# Designing an antibody against a bacterial AIG2-like protein

The target is a bacterial gamma-glutamylcyclotransferase AIG2-like domain-containing protein, possibly just one domain of it. The binder is an antibody Fv.

Target sequence: MSQKYYFAYGSNMDGEQMRNRCPGAEQVSVGMIEGWRFRINTRGVATIVPDNGGTVYGIIWRISKDEEQVLDCYEGVKMGLYTKRTMEVRLIGVPSLEAFLYLATDTQPGTPRPGYMEAIVAAAISNDFPSSYVQELRTWCTTDV

Starting design: VH: QVQLVQSGAEVKKPGSSVKVSCKASGGRFNSFTLSWVRQAPGQGLEWMGWIVRGLRLANYAQKFQGRVIITADESSNTAYMELNSLKSEDTAVYYCAKAGLLENPDSGPVDIVTLAIWGQGTMVTVSS VL: DIVLTQTPLSLPVSLGDQASISCRSSQSLVDSKGDNDLHWYLQKPGQSPKLLIYKASNRLSGVPDRFSGSGSGTDFTLKISRVEAEDLGVYFCSQSLDYTKITFGAGTKLELK

Here is the predicted structure of the unmutated complex.
Amino acid sequence: MSQKYYFAYGSNMDGEQMRNRCPGAEQVSVGMIEGWRFRINTRGVATIVPDNGGTVYGIIWRISKDEEQVLDCYEGVKMGLYTKRTMEVRLIGVPSLEAFLYLATDTQPGTPRPGYMEAIVAAAISNDFPSSYVQELRTWCTTDV
Amino acid sequence: QVQLVQSGAEVKKPGSSVKVSCKASGGRFNSFTLSWVRQAPGQGLEWMGWIVRGLRLANYAQKFQGRVIITADESSNTAYMELNSLKSEDTAVYYCAKAGLLENPDSGPVDIVTLAIWGQGTMVTVSS
Amino acid sequence: DIVLTQTPLSLPVSLGDQASISCRSSQSLVDSKGDNDLHWYLQKPGQSPKLLIYKASNRLSGVPDRFSGSGSGTDFTLKISRVEAEDLGVYFCSQSLDYTKITFGAGTKLELK
Repeated sequence: MSQKYYFAYGSNMDGEQMRNRCPGAEQVSVGMIEGWRFRINTRGVATIVPDNGGTVYGIIWRISKDEEQVLDCYEGVKMGLYTKRTMEVRLIGVPSLEAFLYLATDTQPGTPRPGYMEAIVAAAISNDFPSSYVQELRTWCTTDV
Repeated sequence: QVQLVQSGAEVKKPGSSVKVSCKASGGRFNSFTLSWVRQAPGQGLEWMGWIVRGLRLANYAQKFQGRVIITADESSNTAYMELNSLKSEDTAVYYCAKAGLLENPDSGPVDIVTLAIWGQGTMVTVSS
Repeated sequence: DIVLTQTPLSLPVSLGDQASISCRSSQSLVDSKGDNDLHWYLQKPGQSPKLLIYKASNRLSGVPDRFSGSGSGTDFTLKISRVEAEDLGVYFCSQSLDYTKITFGAGTKLELK
């Protein structure tokens, strides 16, 4: 069966979560998309939006076509919560490759769900994402009263 | 801060093979390109090839095609370079080097550099 | 293959001198993003190469400001404003424009007169 490349910039950067959802998933590389910026939407979950000065870092996974269908369900594609898009993703030290990713239909800024950003930040650190990007992600962590 | 630690020096006879290891600590290298570079005594640097284990992709310099095999073992976070049919001309220090994401606090953008972090080197001596 | 020509191959200096090392490429090293994919390394005696300058002019964190890189396209220069004993060794330029065929200059040995 053909393999698919999937770019995860949100909670699916967590290797334990990703392997629970897609047991055959293999981490391929850290990747980046220039001209986009990380955002938490009004549902408290991650998306990316166009931004000429922005860069989004993430994890490229190799998954099966069956595993892609599982992810589509988790992302609520049939319900219109996320849509899919194929983009050229730039890698570290090799040519770009095409990967699909999920874009939320709700792009308005909001507050992250409890524990959500902490998991994303932990995954970013463990994958050696740039410290400036980790600090950008931390700006979405709330200091609730 | 990833560190690359290579296996110890080796003395080999012509016609034999050598397998040098490069172990990463403080991070994983299977998400990044890992290269092998050698330096004969008193000479310059010579790129031998690279691997991206996650892509299952290796590339070799034409000079070494057919004699070099670059592999990686994710479970041990270790890469290997095997050079076969050794000749006296293969006497050199062999380095592994990892790509990195580099930040310049003055400029802001993050840059990719292919040979950012180097191992300590492994001396391989080929003599009869 | 992209050929890098360094000059001089040997550069004798006194401590406190200014030093200048040239790297000329057989073709432009400007990539599709407009970056110059030329990097400078110092190899001290008995050590592995260490990155000093990346993308022609960016100093790696911890590299003293007496080191500066300049140039674009095919002609690049590394300057040391005042040479110190710890700067002695061999300087290499390297290109990664074609990272399937990485190449190096022959090296410039910075040594005491």

The site spans strands bearing target Tyr5, Glu26, Val28 and Met32, a greasy loop from Leu91 to Val94, and Pro130 beside the helical Ser131 and Ser132. Numbering is sequential along each chain. All structures and binding verdicts come from computation, not measurement.

Each candidate is built on, and compared with, the working design, meaning the best so far.

## 1. Heavy-chain E103S

Problem: Is heavy-chain E103S predicted to outperform the working design?

Solution: No, it underperforms badly. Heavy-chain Glu103 rests against target Pro130 and hydrogen-bonds to the backbones and side chains of Ser131 and Ser132. Serine, short and uncharged, probably cannot sustain that network, and the candidate has no reliable pose.

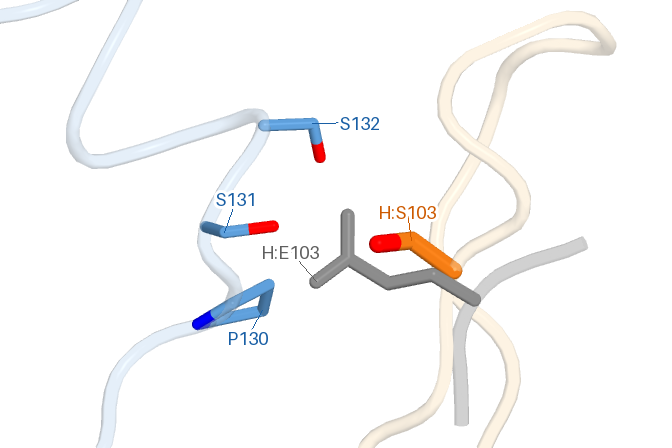
Heavy-chain E103S near target Pro130, Ser131 and Ser132, with the old side chain gray, the new one orange and target residues blue. Here and below, any dashes link polar atoms that lie close in one sampled model; the text goes by what most predictions agree on, which may be fewer bonds.

## 2. Heavy-chain G100I

Problem: Any predicted binding penalty from heavy-chain G100I?

Solution: Yes, a penalty. Heavy-chain Gly100 has no lasting target contact, yet isoleucine leaves the pose uncertain. The CDR-H3 loop may need glycine's smallness or flexibility.

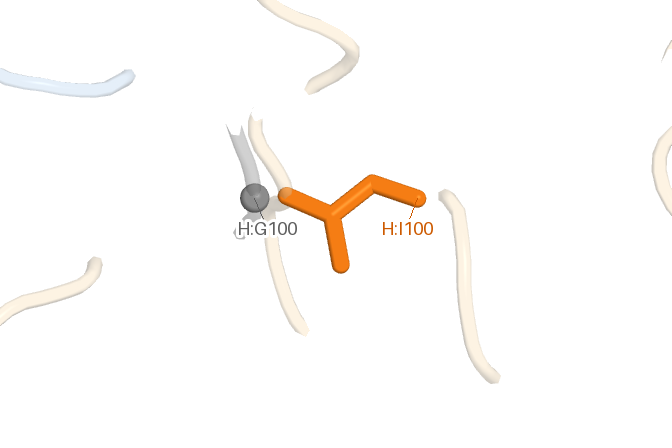
Heavy-chain G100I, with no target residue close enough to draw.

## 3. Heavy-chain E103D/V110M

Problem: Does heavy-chain E103D/V110M disrupt the modelled association?

Solution: Yes, severely, and no dependable pose emerges. Aspartate keeps heavy-chain Glu103's charge but may fall short of the target serines. Methionine lengthens heavy-chain Val110, which lies against target Pro130. Either could be responsible.

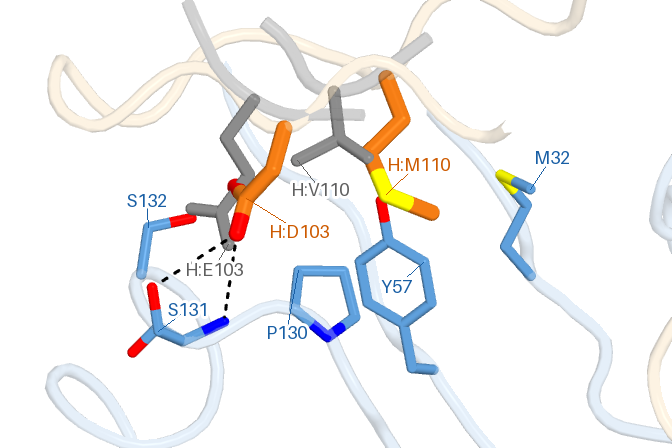
Heavy-chain E103D/V110M near target Met32, Tyr57, Pro130, Ser131 and Ser132.

## 4. Heavy-chain L101I

Problem: Is heavy-chain L101I favourable or unfavourable for predicted binding?

Solution: Unfavourable. Heavy-chain Leu101 touches target Ile92 and Pro130. Isoleucine is similarly greasy but branches nearer the backbone, and its placement is uncertain, suggesting that shape matters here.

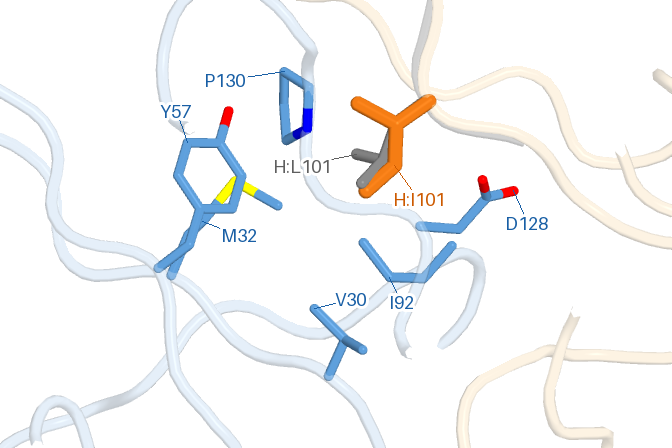
Heavy-chain L101I near target Met32, Ile92 and Pro130.

## 5. Heavy-chain E103I/V110Y

Problem: What consequence is heavy-chain E103I/V110Y expected to have?

Solution: Binding is predicted to become much weaker, with no trustworthy pose. Isoleucine cannot make heavy-chain Glu103's side-chain hydrogen bonds, and tyrosine may crowd target Pro130 where valine fits. Their effects cannot be separated.

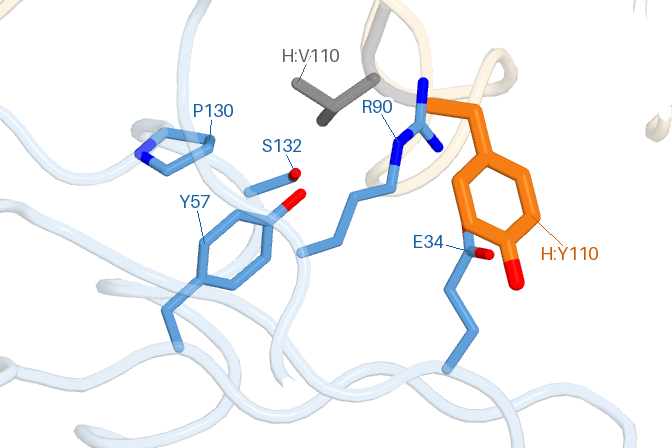
Heavy-chain V110Y, laid onto the earlier pose, near target Tyr57, Pro130 and Ser132.

## 6. Heavy-chain G54S/L101H

Problem: How does heavy-chain G54S/L101H bind compared with the working design?

Solution: Far more weakly, by prediction, and without a settled pose. Heavy-chain Gly54 hydrogen-bonds through its backbone to target Arg62, a geometry serine might disturb. Histidine brings polarity to Leu101's greasy contact with target Ile92 and Pro130. Either or both may hurt.

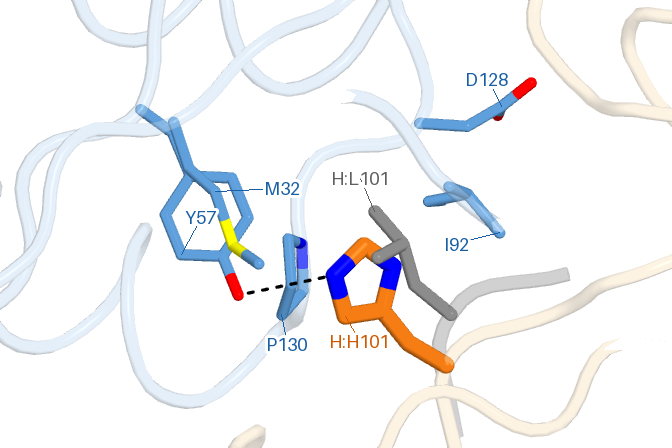
Heavy-chain L101H near target Met32, Ile92 and Pro130.

## 7. Heavy-chain V52F

Problem: Is heavy-chain V52F predicted to outperform the working design?

Solution: Yes, by a wide margin. Valine touches only target Val94, whereas phenylalanine also reaches Ser29 and Leu91, apparently filling spare room beside the hydrophobic loop.

Heavy-chain Asn30 and Ser31 gain hydrogen bonds to the backbones of target Val28 and Val30, respectively, and heavy-chain Thr33 now bonds to target Ile92 backbone to backbone. Light-chain Tyr99 loses its packing against target Gly93 and Val94. This candidate becomes the working design.

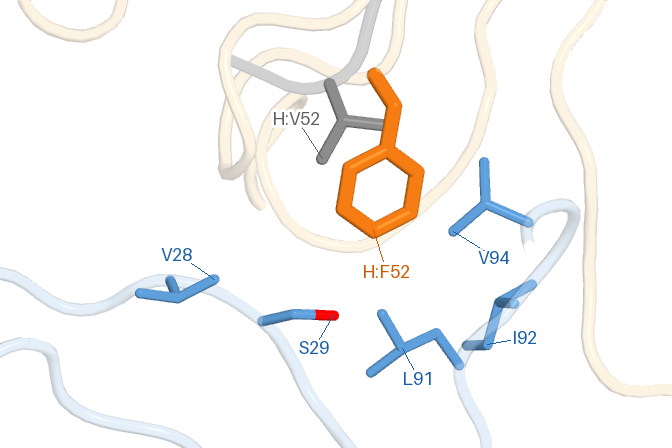
Heavy-chain V52F near target Ser29, Leu91 and Val94.

## 8. Heavy-chain L55S/G100V

Problem: Any predicted binding penalty from heavy-chain L55S/G100V?

Solution: Yes, a large one, and the pose becomes unreliable. Heavy-chain Leu55 nestles among target Tyr5, Val28, Leu91 and Leu97, a hydrophobic patch that serine would cover poorly. Valine adds bulk at heavy-chain Gly100, which now grazes target Ile92. Both may contribute.

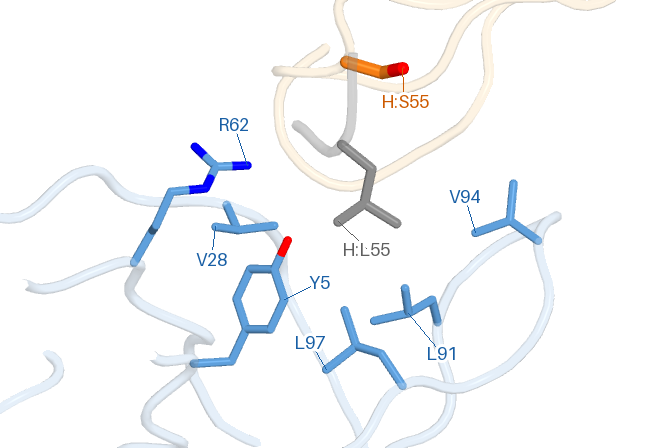
Heavy-chain L55S, laid onto the earlier pose, near target Tyr5, Val28, Leu91 and Leu97.

## 9. Heavy-chain G100F

Problem: Does heavy-chain G100F disrupt the modelled association?

Solution: Yes. Glycine brushes target Ile92, but phenylalanine finds no steady partner. Heavy-chain Asn30 loses its hydrogen bond to target Val28, Thr33 its backbone bond to Ile92, and Phe52 its contact with Leu91. Bulk here seems to unsettle the neighbouring loops.

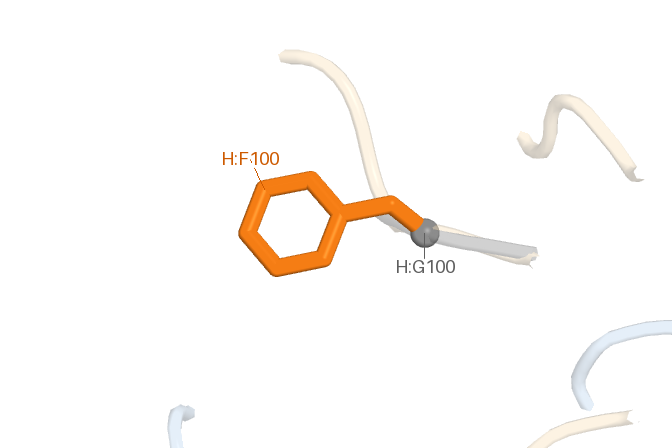
Heavy-chain G100F, with no target residue within drawing range.

## 10. Heavy-chain G108S/light-chain Y99V

Problem: Is heavy-chain G108S/light-chain Y99V favourable or unfavourable for predicted binding?

Solution: Neither; it looks neutral. Heavy-chain position 108 has no steady target contact before or after. Light-chain Tyr99 leans on target Pro95, while valine only skims Gly93, Val94 and Pro95. Heavy-chain Glu103 loses some bonding to the target serines and Val110 leaves Pro130, at no evident cost. The pair is not kept.

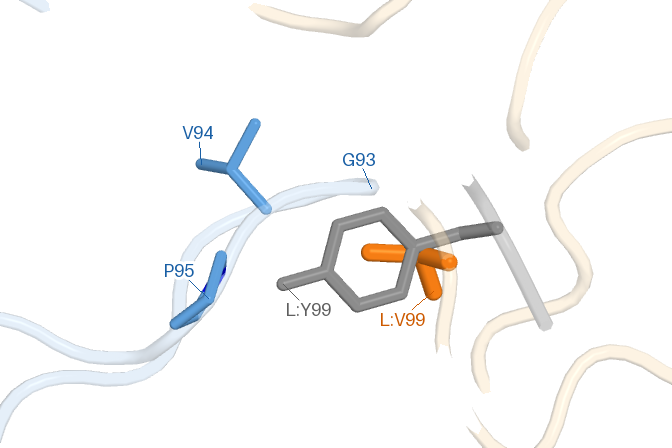
Light-chain Y99V near target Gly93, Val94 and Pro95.

## 11. Heavy-chain F32Y/G108S

Problem: What consequence is heavy-chain F32Y/G108S expected to have?

Solution: Essentially none; predicted binding is unchanged. Tyrosine preserves the aromatic contact with target Ile92, and its hydroxyl gains no hydrogen bond to the target. Heavy-chain Ser108, like glycine, finds no lasting partner. The working design stands.

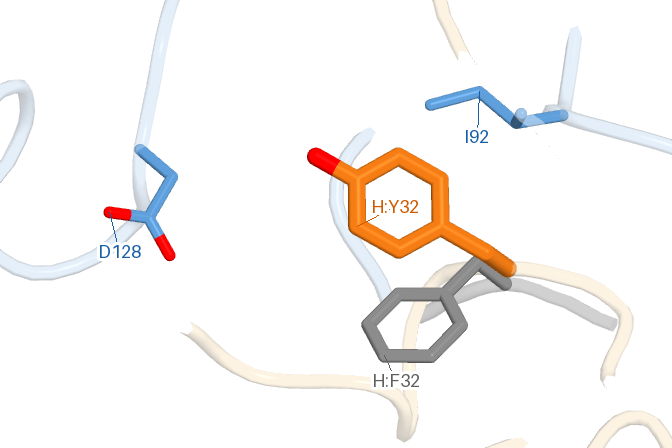
Heavy-chain F32Y near target Ile92 and Asp128.

## 12. Heavy-chain L55P

Problem: How does heavy-chain L55P bind compared with the working design?

Solution: It is predicted to bind far more weakly, with no credible pose. Proline probably lacks leucine's reach into the patch around target Tyr5, Val28, Leu91 and Leu97, and may also distort CDR-H2.

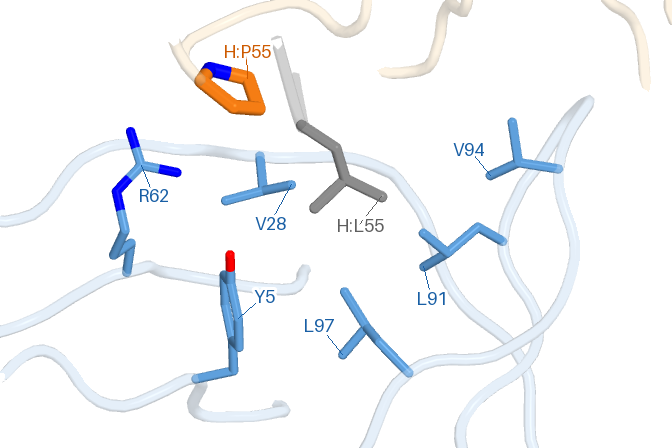
Heavy-chain L55P near target Tyr5, Val28, Leu91 and Leu97.

## 13. Heavy-chain G108S/L115I

Problem: Is heavy-chain G108S/L115I predicted to outperform the working design?

Solution: No, performance is on par, and it is not adopted. Neither original residue holds the target steadily. Heavy-chain Ser108 just grazes target Gly53 and Ile115 makes no stable contact, so both seem peripheral.

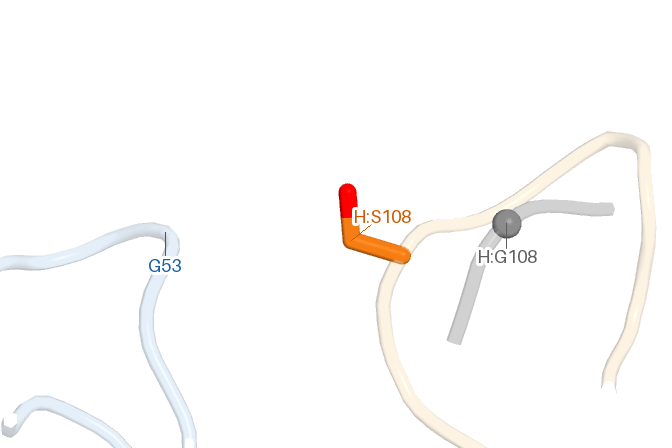
Heavy-chain G108S near target Gly53.

## 14. Heavy-chain I112L

Problem: Any predicted binding penalty from heavy-chain I112L?

Solution: Yes, a penalty. Both side chains rest on target Ile92, so the contacts do not explain it. Isoleucine's branching may suit the loop better.

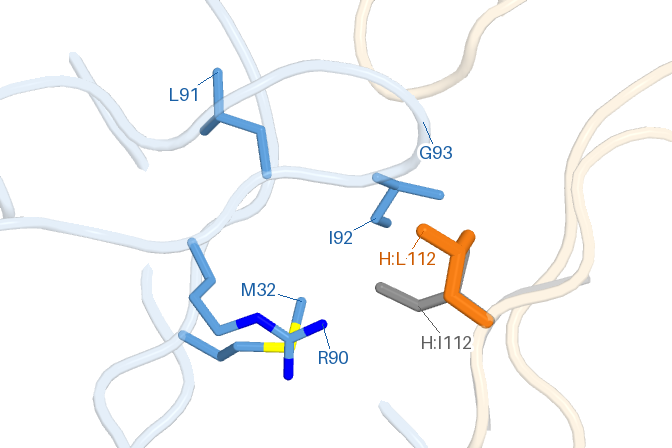
Heavy-chain I112L near target Met32, Arg90 and Ile92.

## 15. Heavy-chain F32Y/light-chain Y99V

Problem: Does heavy-chain F32Y/light-chain Y99V disrupt the modelled association?

Solution: No, association is promoted. Heavy-chain Tyr32 keeps the contact with target Ile92. Light-chain Val99 gives up tyrosine's packing on target Pro95 and only brushes Gly93 and Val94, while heavy-chain Asn30 loses its bond to target Val28.

These contacts do not account for the gain. Each replacement looks neutral when paired with heavy-chain G108S, so neither earns individual credit. Both enter the working design.

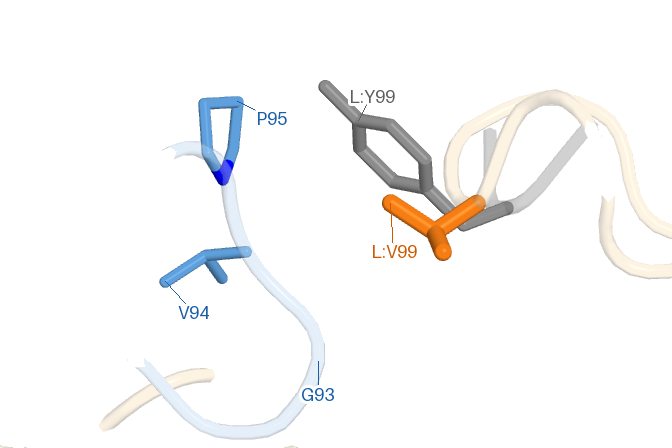
Light-chain Y99V beside target Gly93, Val94 and Pro95.

## 16. Heavy-chain G108S/D111S

Problem: Is heavy-chain G108S/D111S favourable or unfavourable for predicted binding?

Solution: Neither. These positions have no steady target contact before or after, which may be why even removing a charge matters little. The working design is unchanged.

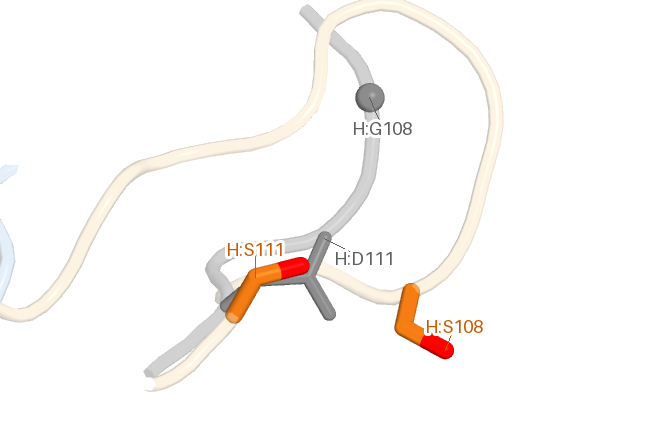
Heavy-chain G108S/D111S, with the old binder laid onto the new pose and no target residue close enough to draw.

## What the target wants

The best design is candidate 15, carrying heavy-chain F32Y/V52F and light-chain Y99V. It is predicted to bind far better than the starting design, with a confidently modelled interface.

Final design: VH: QVQLVQSGAEVKKPGSSVKVSCKASGGRFNSYTLSWVRQAPGQGLEWMGWIFRGLRLANYAQKFQGRVIITADESSNTAYMELNSLKSEDTAVYYCAKAGLLENPDSGPVDIVTLAIWGQGTMVTVSS VL: DIVLTQTPLSLPVSLGDQASISCRSSQSLVDSKGDNDLHWYLQKPGQSPKLLIYKASNRLSGVPDRFSGSGSGTDFTLKISRVEAEDLGVYFCSQSLDVTKITFGAGTKLELK

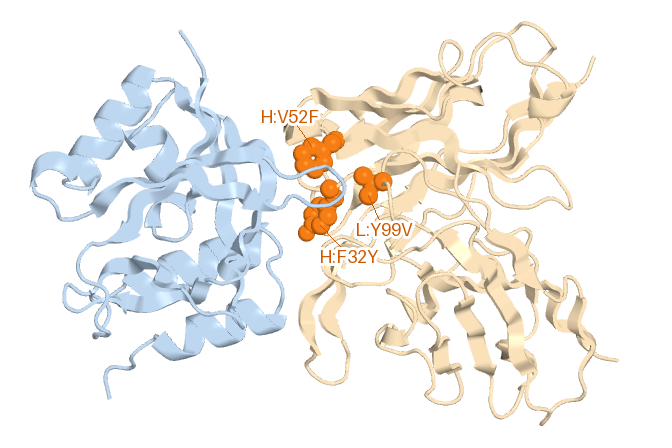
The final complex, with the target pale blue, the binder pale orange and side chains that differ from the start as orange spheres.

The predictions favor close hydrophobic packing around the target's Leu91–Val94 loop. Heavy-chain Phe52, the clearest gain, covers target Ser29, Leu91 and Val94. Target Ile92 is met by an aromatic ring at heavy-chain position 32, leucine at 101 and isoleucine at 112, while heavy-chain Leu55 covers target Tyr5, Val28 and Leu97. Valine at light-chain position 99 is favored in combination with heavy-chain Tyr32.

The favored polar anchor is heavy-chain Glu103, whose long, charged side chain reaches target Ser131 and Ser132. Salt bridges from heavy-chain Arg56 to target Glu26 and light-chain Lys33 to target Glu34 also persist, though neither is tested.

The predictions argue against enlarging heavy-chain Gly100, replacing Glu103, shortening Leu55, or swapping leucine and isoleucine at 101 or 112. Changes to heavy-chain Gly54 and Val110 appear only in poorly performing pairs, so their own cost is unknown. The replacements tried at heavy-chain positions 108, 111 and 115 offer no evident benefit.